# Shaping a nanobody against a thioesterase domain-containing protein

The target is a thioesterase domain-containing protein from Pseudodonghicola. Its site is a face of beta strands bordered by loops, where small hydrophobic side chains lie among many charged ones.

Target sequence: MRDQMWDQDMPNMDLGAFNRLVGVELDAWGPGLSRVVFDVEDKHMNGLGIAHGGSAMTGLDFAMGMAACYTPAGEPRRRCVTLSMNTQFLKALSPGRAVIEARQVGGGGKTVFLEAELRDAEADVCSRAQGVFRRIASEG

Starting nanobody (VHH): QVQLVESGGGLVQVGGSLRLSCVVSGSFLSFYIMGWYRQAPGKRREMVADILFTGRTYYAGSVKGRFTISRDNAKKTSYLQMNNVKPEDTGVYYCRLLDFGAYWGQGTQVTVSS

The predicted pose of the binder on its target:
Amino acid sequence: MRDQMWDQDMPNMDLGAFNRLVGVELDAWGPGLSRVVFDVEDKHMNGLGIAHGGSAMTGLDFAMGMAACYTPAGEPRRRCVTLSMNTQFLKALSPGRAVIEARQVGGGGKTVFLEAELRDAEADVCSRAQGVFRRIASEG
Amino acid sequence: QVQLVESGGGLVQVGGSLRLSCVVSGSFLSFYIMGWYRQAPGKRREMVADILFTGRTYYAGSVKGRFTISRDNAKKTSYLQMNNVKPEDTGVYYCRLLDFGAYWGQGTQVTVSS
Repeated sequence: MRDQMWDQDMPNMDLGAFNRLVGVELDAWGPGLSRVVFDVEDKHMNGLGIAHGGSAMTGLDFAMGMAACYTPAGEPRRRCVTLSMNTQFLKALSPGRAVIEARQVGGGGKTVFLEAELRDAEADVCSRAQGVFRRIASEG
Repeated sequence: QVQLVESGGGLVQVGGSLRLSCVVSGSFLSFYIMGWYRQAPGKRREMVADILFTGRTYYAGSVKGRFTISRDNAKKTSYLQMNNVKPEDTGVYYCRLLDFGAYWGQGTQVTVSS
């Protein structure tokens, strides 16, 4: 079971240039669990005026990856890579706050299986994803 | 099973104030997101306010500056302070918990009268 999650004292960490570009933020993080938030803005829109599917997929991938490689405070950062990801787009994602929740549903050791849901500000599920991730050794 | 119970609804005069409470009980993880939504007759349910586990808040434009969402994690309670209420604020107010799934309360009626 995950420990008490930190709140606004969440460790400052560089989430990477692409995640900064999309604007994803880690809201909660624990063993096999993560929550990611981002504000859907004009920069995320496709030609139809709804969020580009790639924007949603970036957040879903990030959330599942963070859940896969939870790192307790004070330990060397654990990392993982995406091996595969499948996404269903169920409802158009409009401007506003998006919340993504990911959880490990299987695997262990190096290969882990994750799922995630993305909800809009109305709490409607807009996308679901399933992913396979590979934990990689951290370099000390 | 997650259960949410709203309280504090009722009749309030235009320009007045009201405080809603939502107590969460049952089996859930500790880092949930709380929110308040409302539904007027004949309209869709709309977001009023959210508060993330980190304390970050979001508000609908129609209530910003008048309503304040807060939470007491030790009591597993969310509050919606409604100030300077308007007739448009009339509706059923629902609290909602996000904790790897969305869970809703039964709602509490707020009626704004002159």

Nothing here is measured: every structure and outcome is a computed prediction. Residues are numbered sequentially along each chain, without an antibody scheme.

At the start, the binder's CDR2 forms salt bridges, while CDR1 and CDR3 supply hydrophobic contacts and backbone hydrogen bonds. Each round makes swaps in the parent sequence, meaning the best design so far, and is compared with it.

## Round 1: L52V, F53W, R96Y, F100L

What follows from L52V and F53W in CDR2, with R96Y and F100L in CDR3?

Prediction: The variant is far inferior by the score, and the parent sequence stays.

In the parent, Leu52 lies against the target's Asp27 and Val37, and Phe100 against its Leu33 and Glu101 to Arg103. Phe53 grazes target Asp27, and Arg96 sits near the like-charged target Arg97. The variant cannot be placed reliably. Shrinking two packing residues may be responsible, but the four swaps cannot be separated.

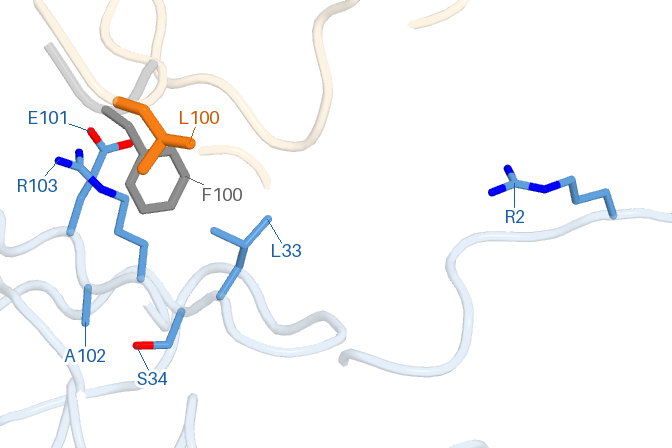
F100L near target Leu33, Glu101 and Arg103, with the old side chain gray, the new one orange and target residues blue. In every panel, a dashed line is a polar contact in that particular model; only those that persist from model to model count as bonds in the text.

## Round 2: D50N, Y58W, L98F, D99T

How does the binder take D50N and Y58W in CDR2, plus L98F and D99T in CDR3?

Prediction: It is predicted to bind much more weakly, so the swaps are dropped.

Asp50 has a salt bridge to target Arg97, Tyr58 rests on that arginine and target Asp39, and Leu98 covers target Val99. Asp99 makes little contact. No dependable complex emerges after the swaps, perhaps because a charge pair disappears while two packed side chains grow.

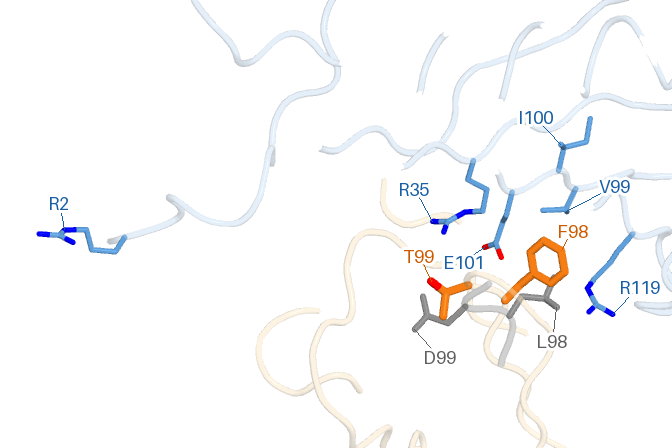
L98F and D99T near target Arg35, Val99, Glu101 and Arg119.

## Round 3: F53E

What does F53E do alone in CDR2?

Prediction: By the score, the result is far inferior and is discarded.

Phe53 only brushes target Asp27, yet with glutamate the binder finds no convincing placement. Repulsion between the two carboxylates is a plausible cause. A lightly touching position can still be sensitive to charge.

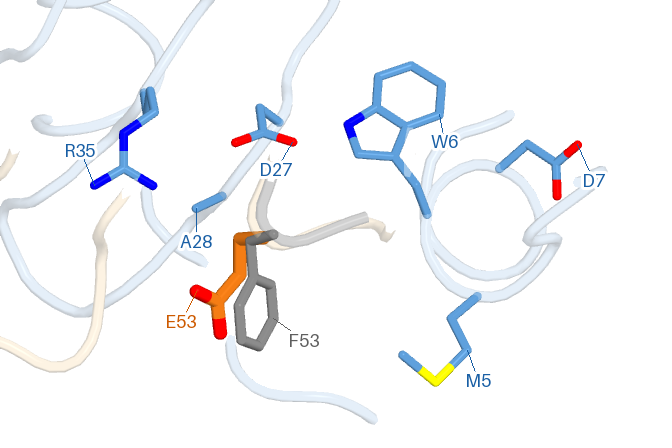
F53E near target Trp6, Asp7 and Asp27.

## Round 4: F28V, L29S, F31S, A102N

Where do F28V, L29S and F31S in CDR1 lead, together with A102N in CDR3?

Prediction: This design is predicted to bind more tightly and becomes the parent sequence.

The binder's Leu29 and Ala102 hardly reach the target, whereas Ser29 hydrogen-bonds to target Trp6 and Asn102 to the backbone of target Ala123. Position 31 shifts its packing from target Ala28 to Trp6, keeping its backbone bond to target Arg35. Binder position 28 has no stable contact either way.

Elsewhere, the binder's Tyr37 and Arg96 gain packing against Ala123, although Arg96 nears another positive residue, target Arg119, and binder Gly101 loses a backbone bond. The new hydrogen bonds may outweigh those costs, but no single swap can take the credit.

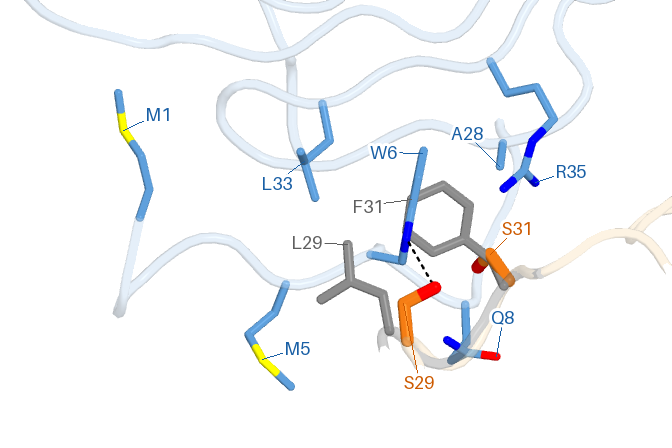
F31S and L29S near target Met1, Trp6, Ala28 and Arg35.

## Round 5: S29W, R56H, L98N, F100K

What if all three CDRs change, through S29W, R56H, L98N and F100K?

Prediction: The combination is far inferior by the score and is set aside.

The nanobody docks differently. Trp29 loses the bond to target Trp6, and His56 meets target Arg2 where Arg56 had salt bridges to target Glu25 and Asp39. The packing of Leu98 and Phe100 around target Glu101 is gone: Asn98 bonds to target Glu25 and Arg97, and Lys100 makes only glancing contact. The new contacts apparently cannot replace the old anchors.

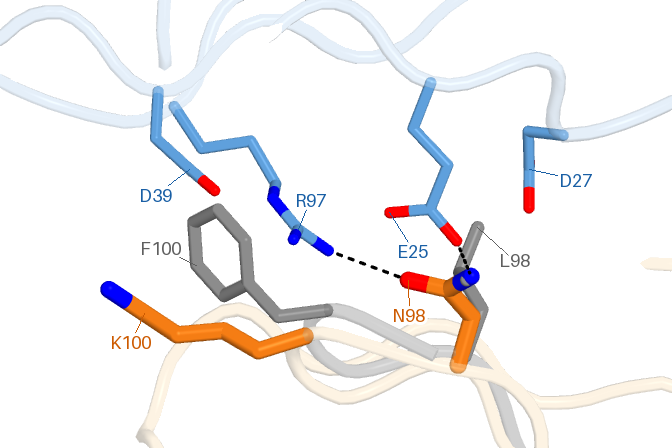
F100K and L98N near target Glu25, Asp39 and Arg97, with the old binder laid onto the new pose.

## Round 6: S31F, D99L, N102T

How do S31F in CDR1 and D99L and N102T in CDR3 fare together?

Prediction: The variant is predicted to bind more weakly, and the parent stands.

Phe31 extends its contact from target Trp6 to Asp7 and Gln8. Leu99 replaces an acid close to target Glu101 and meets target Met1 and Trp6. Thr102, however, loses the hydrogen bond to target Ala123, and other packing there goes too. That loss may outweigh the gains, though the swaps are confounded.

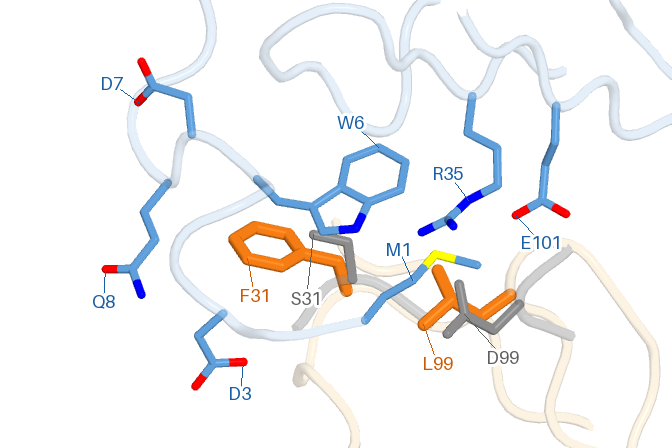
S31F and D99L near target Met1, Trp6, Asp7, Gln8 and Glu101.

## Round 7: S30D, M34I, R56K

What comes of S30D and M34I in CDR1, with R56K in CDR2?

Prediction: The design is superior by the score, and all three swaps carry forward.

Lys56 keeps the salt bridges that arginine makes to target Glu25 and Asp39. Ser30 only skims target Trp6, and neither Asp30 nor either residue at position 34 holds a lasting contact. The contacts do not explain this gain.

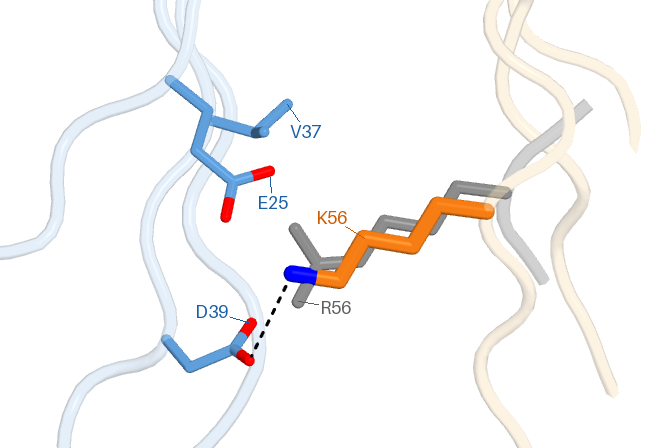
R56K near target Glu25, Val37 and Asp39.

## Round 8: D99L

What happens when D99L is made by itself in CDR3?

Prediction: The nanobody is predicted to bind more tightly, giving a new parent sequence.

In the outgoing parent, Asp99 hydrogen-bonds to target Trp6 and pairs with target Arg35, but lies near the negative target Glu101. Leu99 instead rests against target Asp3. The binder's Ser29 and Ser31 now bond to the backbone of Asp3, and Ser29 also meets target Gln4. Relief of repulsion and a better fit to the target's N-terminal loop seem worth more than the lost bonds. The same swap belongs to the losing set in round 6, so a group's outcome need not hold for each member.

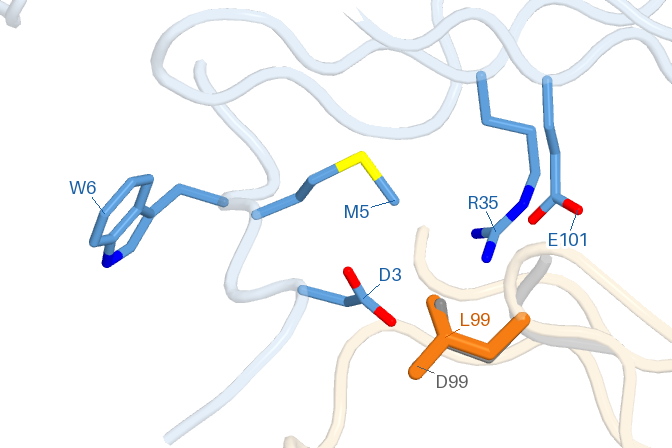
D99L near target Asp3, Trp6, Arg35 and Glu101.

## Round 9: L99S

And what if L99S puts a small polar residue there?

Prediction: Serine is inferior by the score, so leucine remains.

Ser99 loses the packing against target Asp3, and both CDR1 serines lose their bonds to it. Since serine is also uncharged, leucine's advantage probably involves its hydrophobic bulk, which may help position the target's loop.

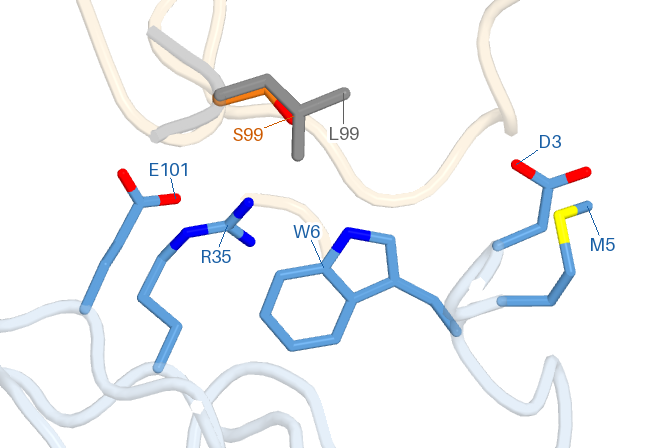
L99S near target Asp3, Trp6, Arg35 and Glu101.

## Round 10: D50N

What is the effect of D50N alone, turning a CDR2 acid into its amide?

Prediction: This variant is predicted to bind far more weakly and is not kept.

Asp50 both packs and forms a salt bridge with target Arg97; with Asn50, no reliable complex appears. The two side chains are nearly the same size, which points to the charge as the essential feature. This swap could by itself account for round 2.

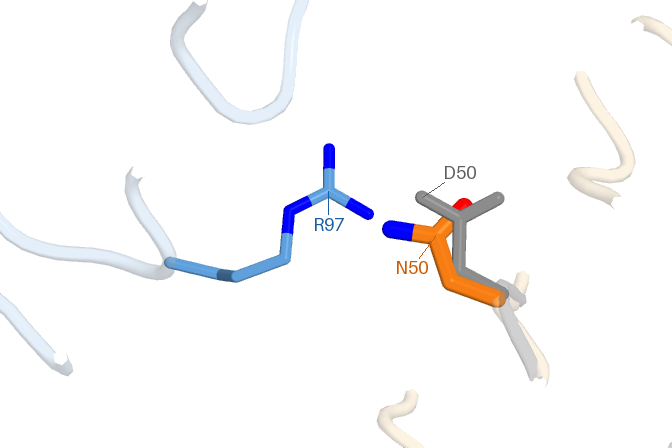
D50N beside target Arg97, with the variant laid onto the earlier design's pose.

## Round 11: S31F, K56R, L99D, N102A

Suppose S31F, K56R, L99D and N102A restore starting residues across the CDRs: what then?

Prediction: The score marks the result as far inferior, and the parent is retained.

Arg56 preserves the salt bridges, and Phe31 lies along target Trp6 to Gln8. But Asp99 lacks leucine's packing, CDR1 loses its bonds to target Asp3, and binder Ala102 loses the bond to target Ala123. Loosening the hold on two target loops at once may explain the large drop.

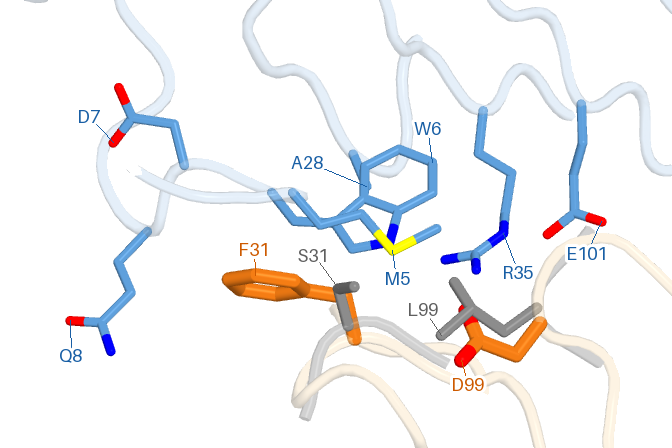
S31F and L99D near target Trp6, Asp7, Gln8, Arg35 and Glu101.

## Round 12: S29K, I33G, L98G

How does the design respond to S29K and I33G in CDR1, with L98G in CDR3?

Prediction: It is predicted to bind much more weakly; none of the swaps is adopted.

Ile33 and Leu98 both press on target Val99, with Ile33 also against target Arg35 and Leu98 against target Glu101 and Arg119. Ser29 holds the target's N-terminal loop. The variant has no trustworthy placement. Glycines remove packing surface and add flexibility, a likely cause, although Lys29 may contribute.

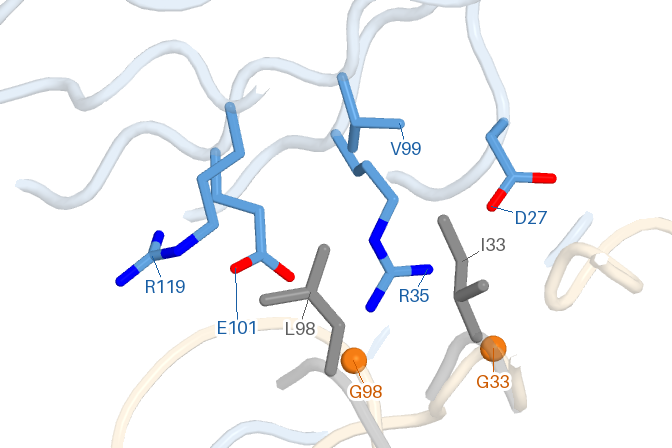
L98G and I33G near target Arg35, Val99 and Arg119, with the variant laid onto the earlier design's pose.

## Round 13: Y32N, D50G, K56R

What about Y32N in CDR1, with D50G and K56R in CDR2?

Prediction: Far inferior by the score, this set is left behind.

Tyr32 merely grazes target Arg35, while Asp50 and Lys56 make salt bridges. The variant's position on the target is uncertain. Arginine serves at position 56 in earlier parents, so the loss of Asp50 is the leading suspect, in line with round 10.

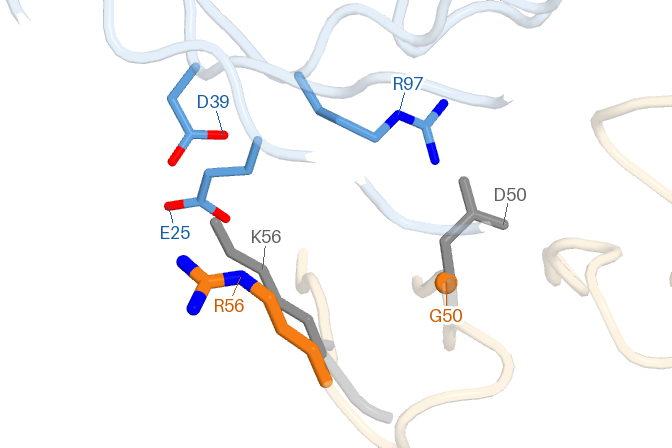
K56R and D50G near target Glu25, Asp39 and Arg97, with the variant laid onto the earlier design's pose.

## Round 14: S29P

What does S29P bring to CDR1?

Prediction: With proline, the nanobody is predicted to bind more weakly. Serine stays.

Ser29 fits against target Met1 and Gln4 and bonds to the backbone of target Asp3. Pro29 has no hydrogen-bond donor and scarcely reaches Asp3. The binder's Ser31, Leu99 and Phe100 also lose that residue, suggesting that these contacts support one another.

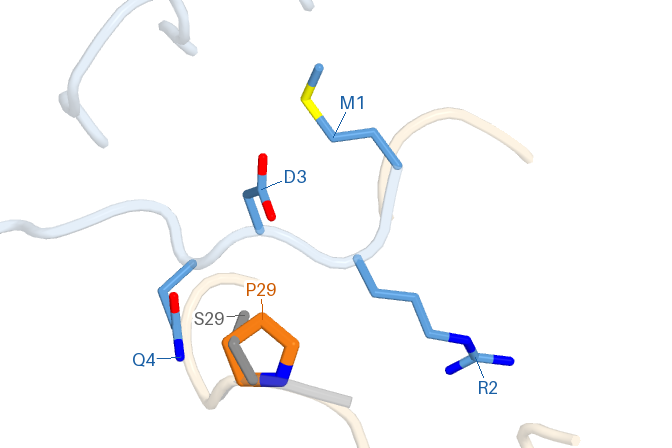
S29P near target Met1, Arg2, Asp3 and Gln4.

## Round 15: F100L

How does F100L fare alone in CDR3?

Prediction: Leucine is inferior by the score, and the parent keeps phenylalanine.

Phe100 spans the target's Asp3, Met5, Leu33 and Glu101 to Arg103. Leu100 keeps Leu33 and Glu101, including the backbone bond, and picks up target Arg2 and Trp6, but loses the rest. Some CDR1 and CDR2 contacts with the N-terminal loop also go, though binder Gly101 regains a backbone bond. The broad ring seems to fill this spot better.

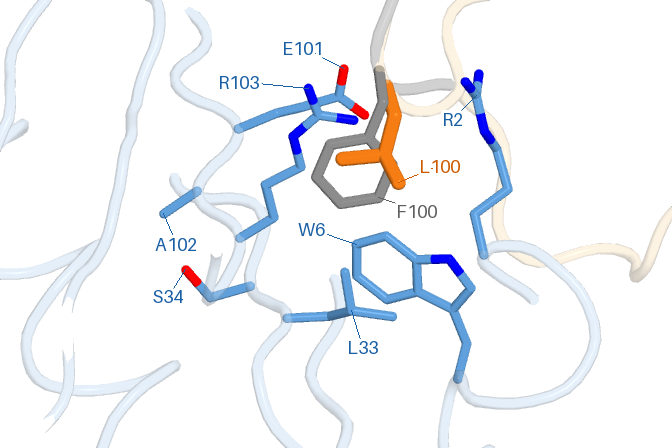
F100L near target Arg2, Trp6, Leu33, Glu101 and Arg103.

## Round 16: K56S

What results from K56S in CDR2?

Prediction: The design is predicted to bind far more weakly, leaving the parent unchanged.

Lys56 bridges target Glu25 and Asp39, whereas short, neutral Ser56 holds no lasting contact. CDR1 also loses its bonds to target Asp3, and new packing against target Trp6 and Arg97 apparently fails to compensate. The acidic pair probably needs a long, positive partner.

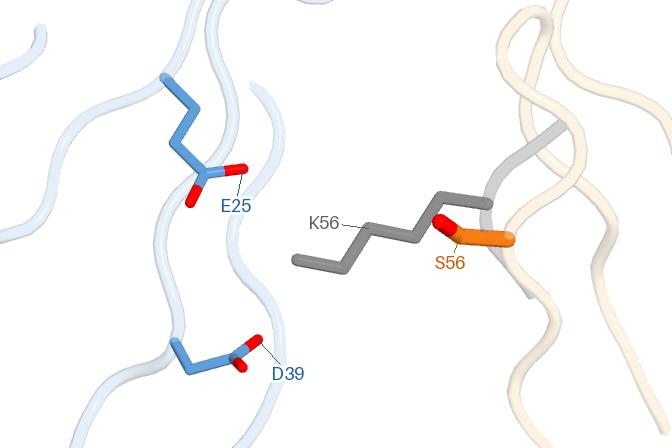
K56S near target Glu25 and Asp39.

## The resulting design

The best design comes from round 8 and is far superior to the start by the score. It carries F28V, L29S, S30D, F31S, M34I, R56K, D99L and A102N, and its interface is modelled with confidence.

Final sequence: QVQLVESGGGLVQVGGSLRLSCVVSGSVSDSYIIGWYRQAPGKRREMVADILFTGKTYYAGSVKGRFTISRDNAKKTSYLQMNNVKPEDTGVYYCRLLLFGNYWGQGTQVTVSS

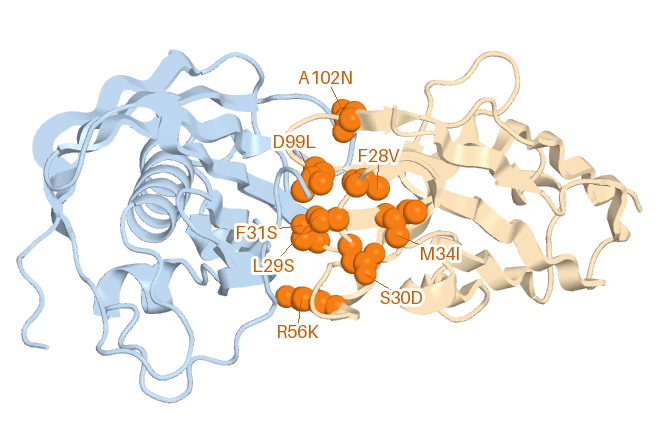
The whole final complex, with the target pale blue, the binder pale orange and side chains that differ from the start as orange spheres.

## What this target wants from a binder

The predictions favor matched charges in CDR2: aspartate at binder position 50 for target Arg97, and lysine or arginine at 56 for target Glu25 and Asp39. In CDR3, they prefer phenylalanine to leucine at 100, and leucine to aspartate or serine at 99. The binder's Ile33 and Leu98 appear to supply hydrophobic cover for target Val99, while Leu52 and Tyr58 pack beside the salt bridges, though these four are tested only in groups.

At the edges, the models favor small hydrogen-bonding residues: Ser29 and Ser31 toward the target's N-terminal loop, and Asn102 toward target Ala123. Of these, only Ser29 is tested alone.

The predictions argue against neutralizing position 50 or 56, placing an acid at 53 near target Asp27, putting proline at 29, or stripping the hydrophobic side chains that cover the target's strands.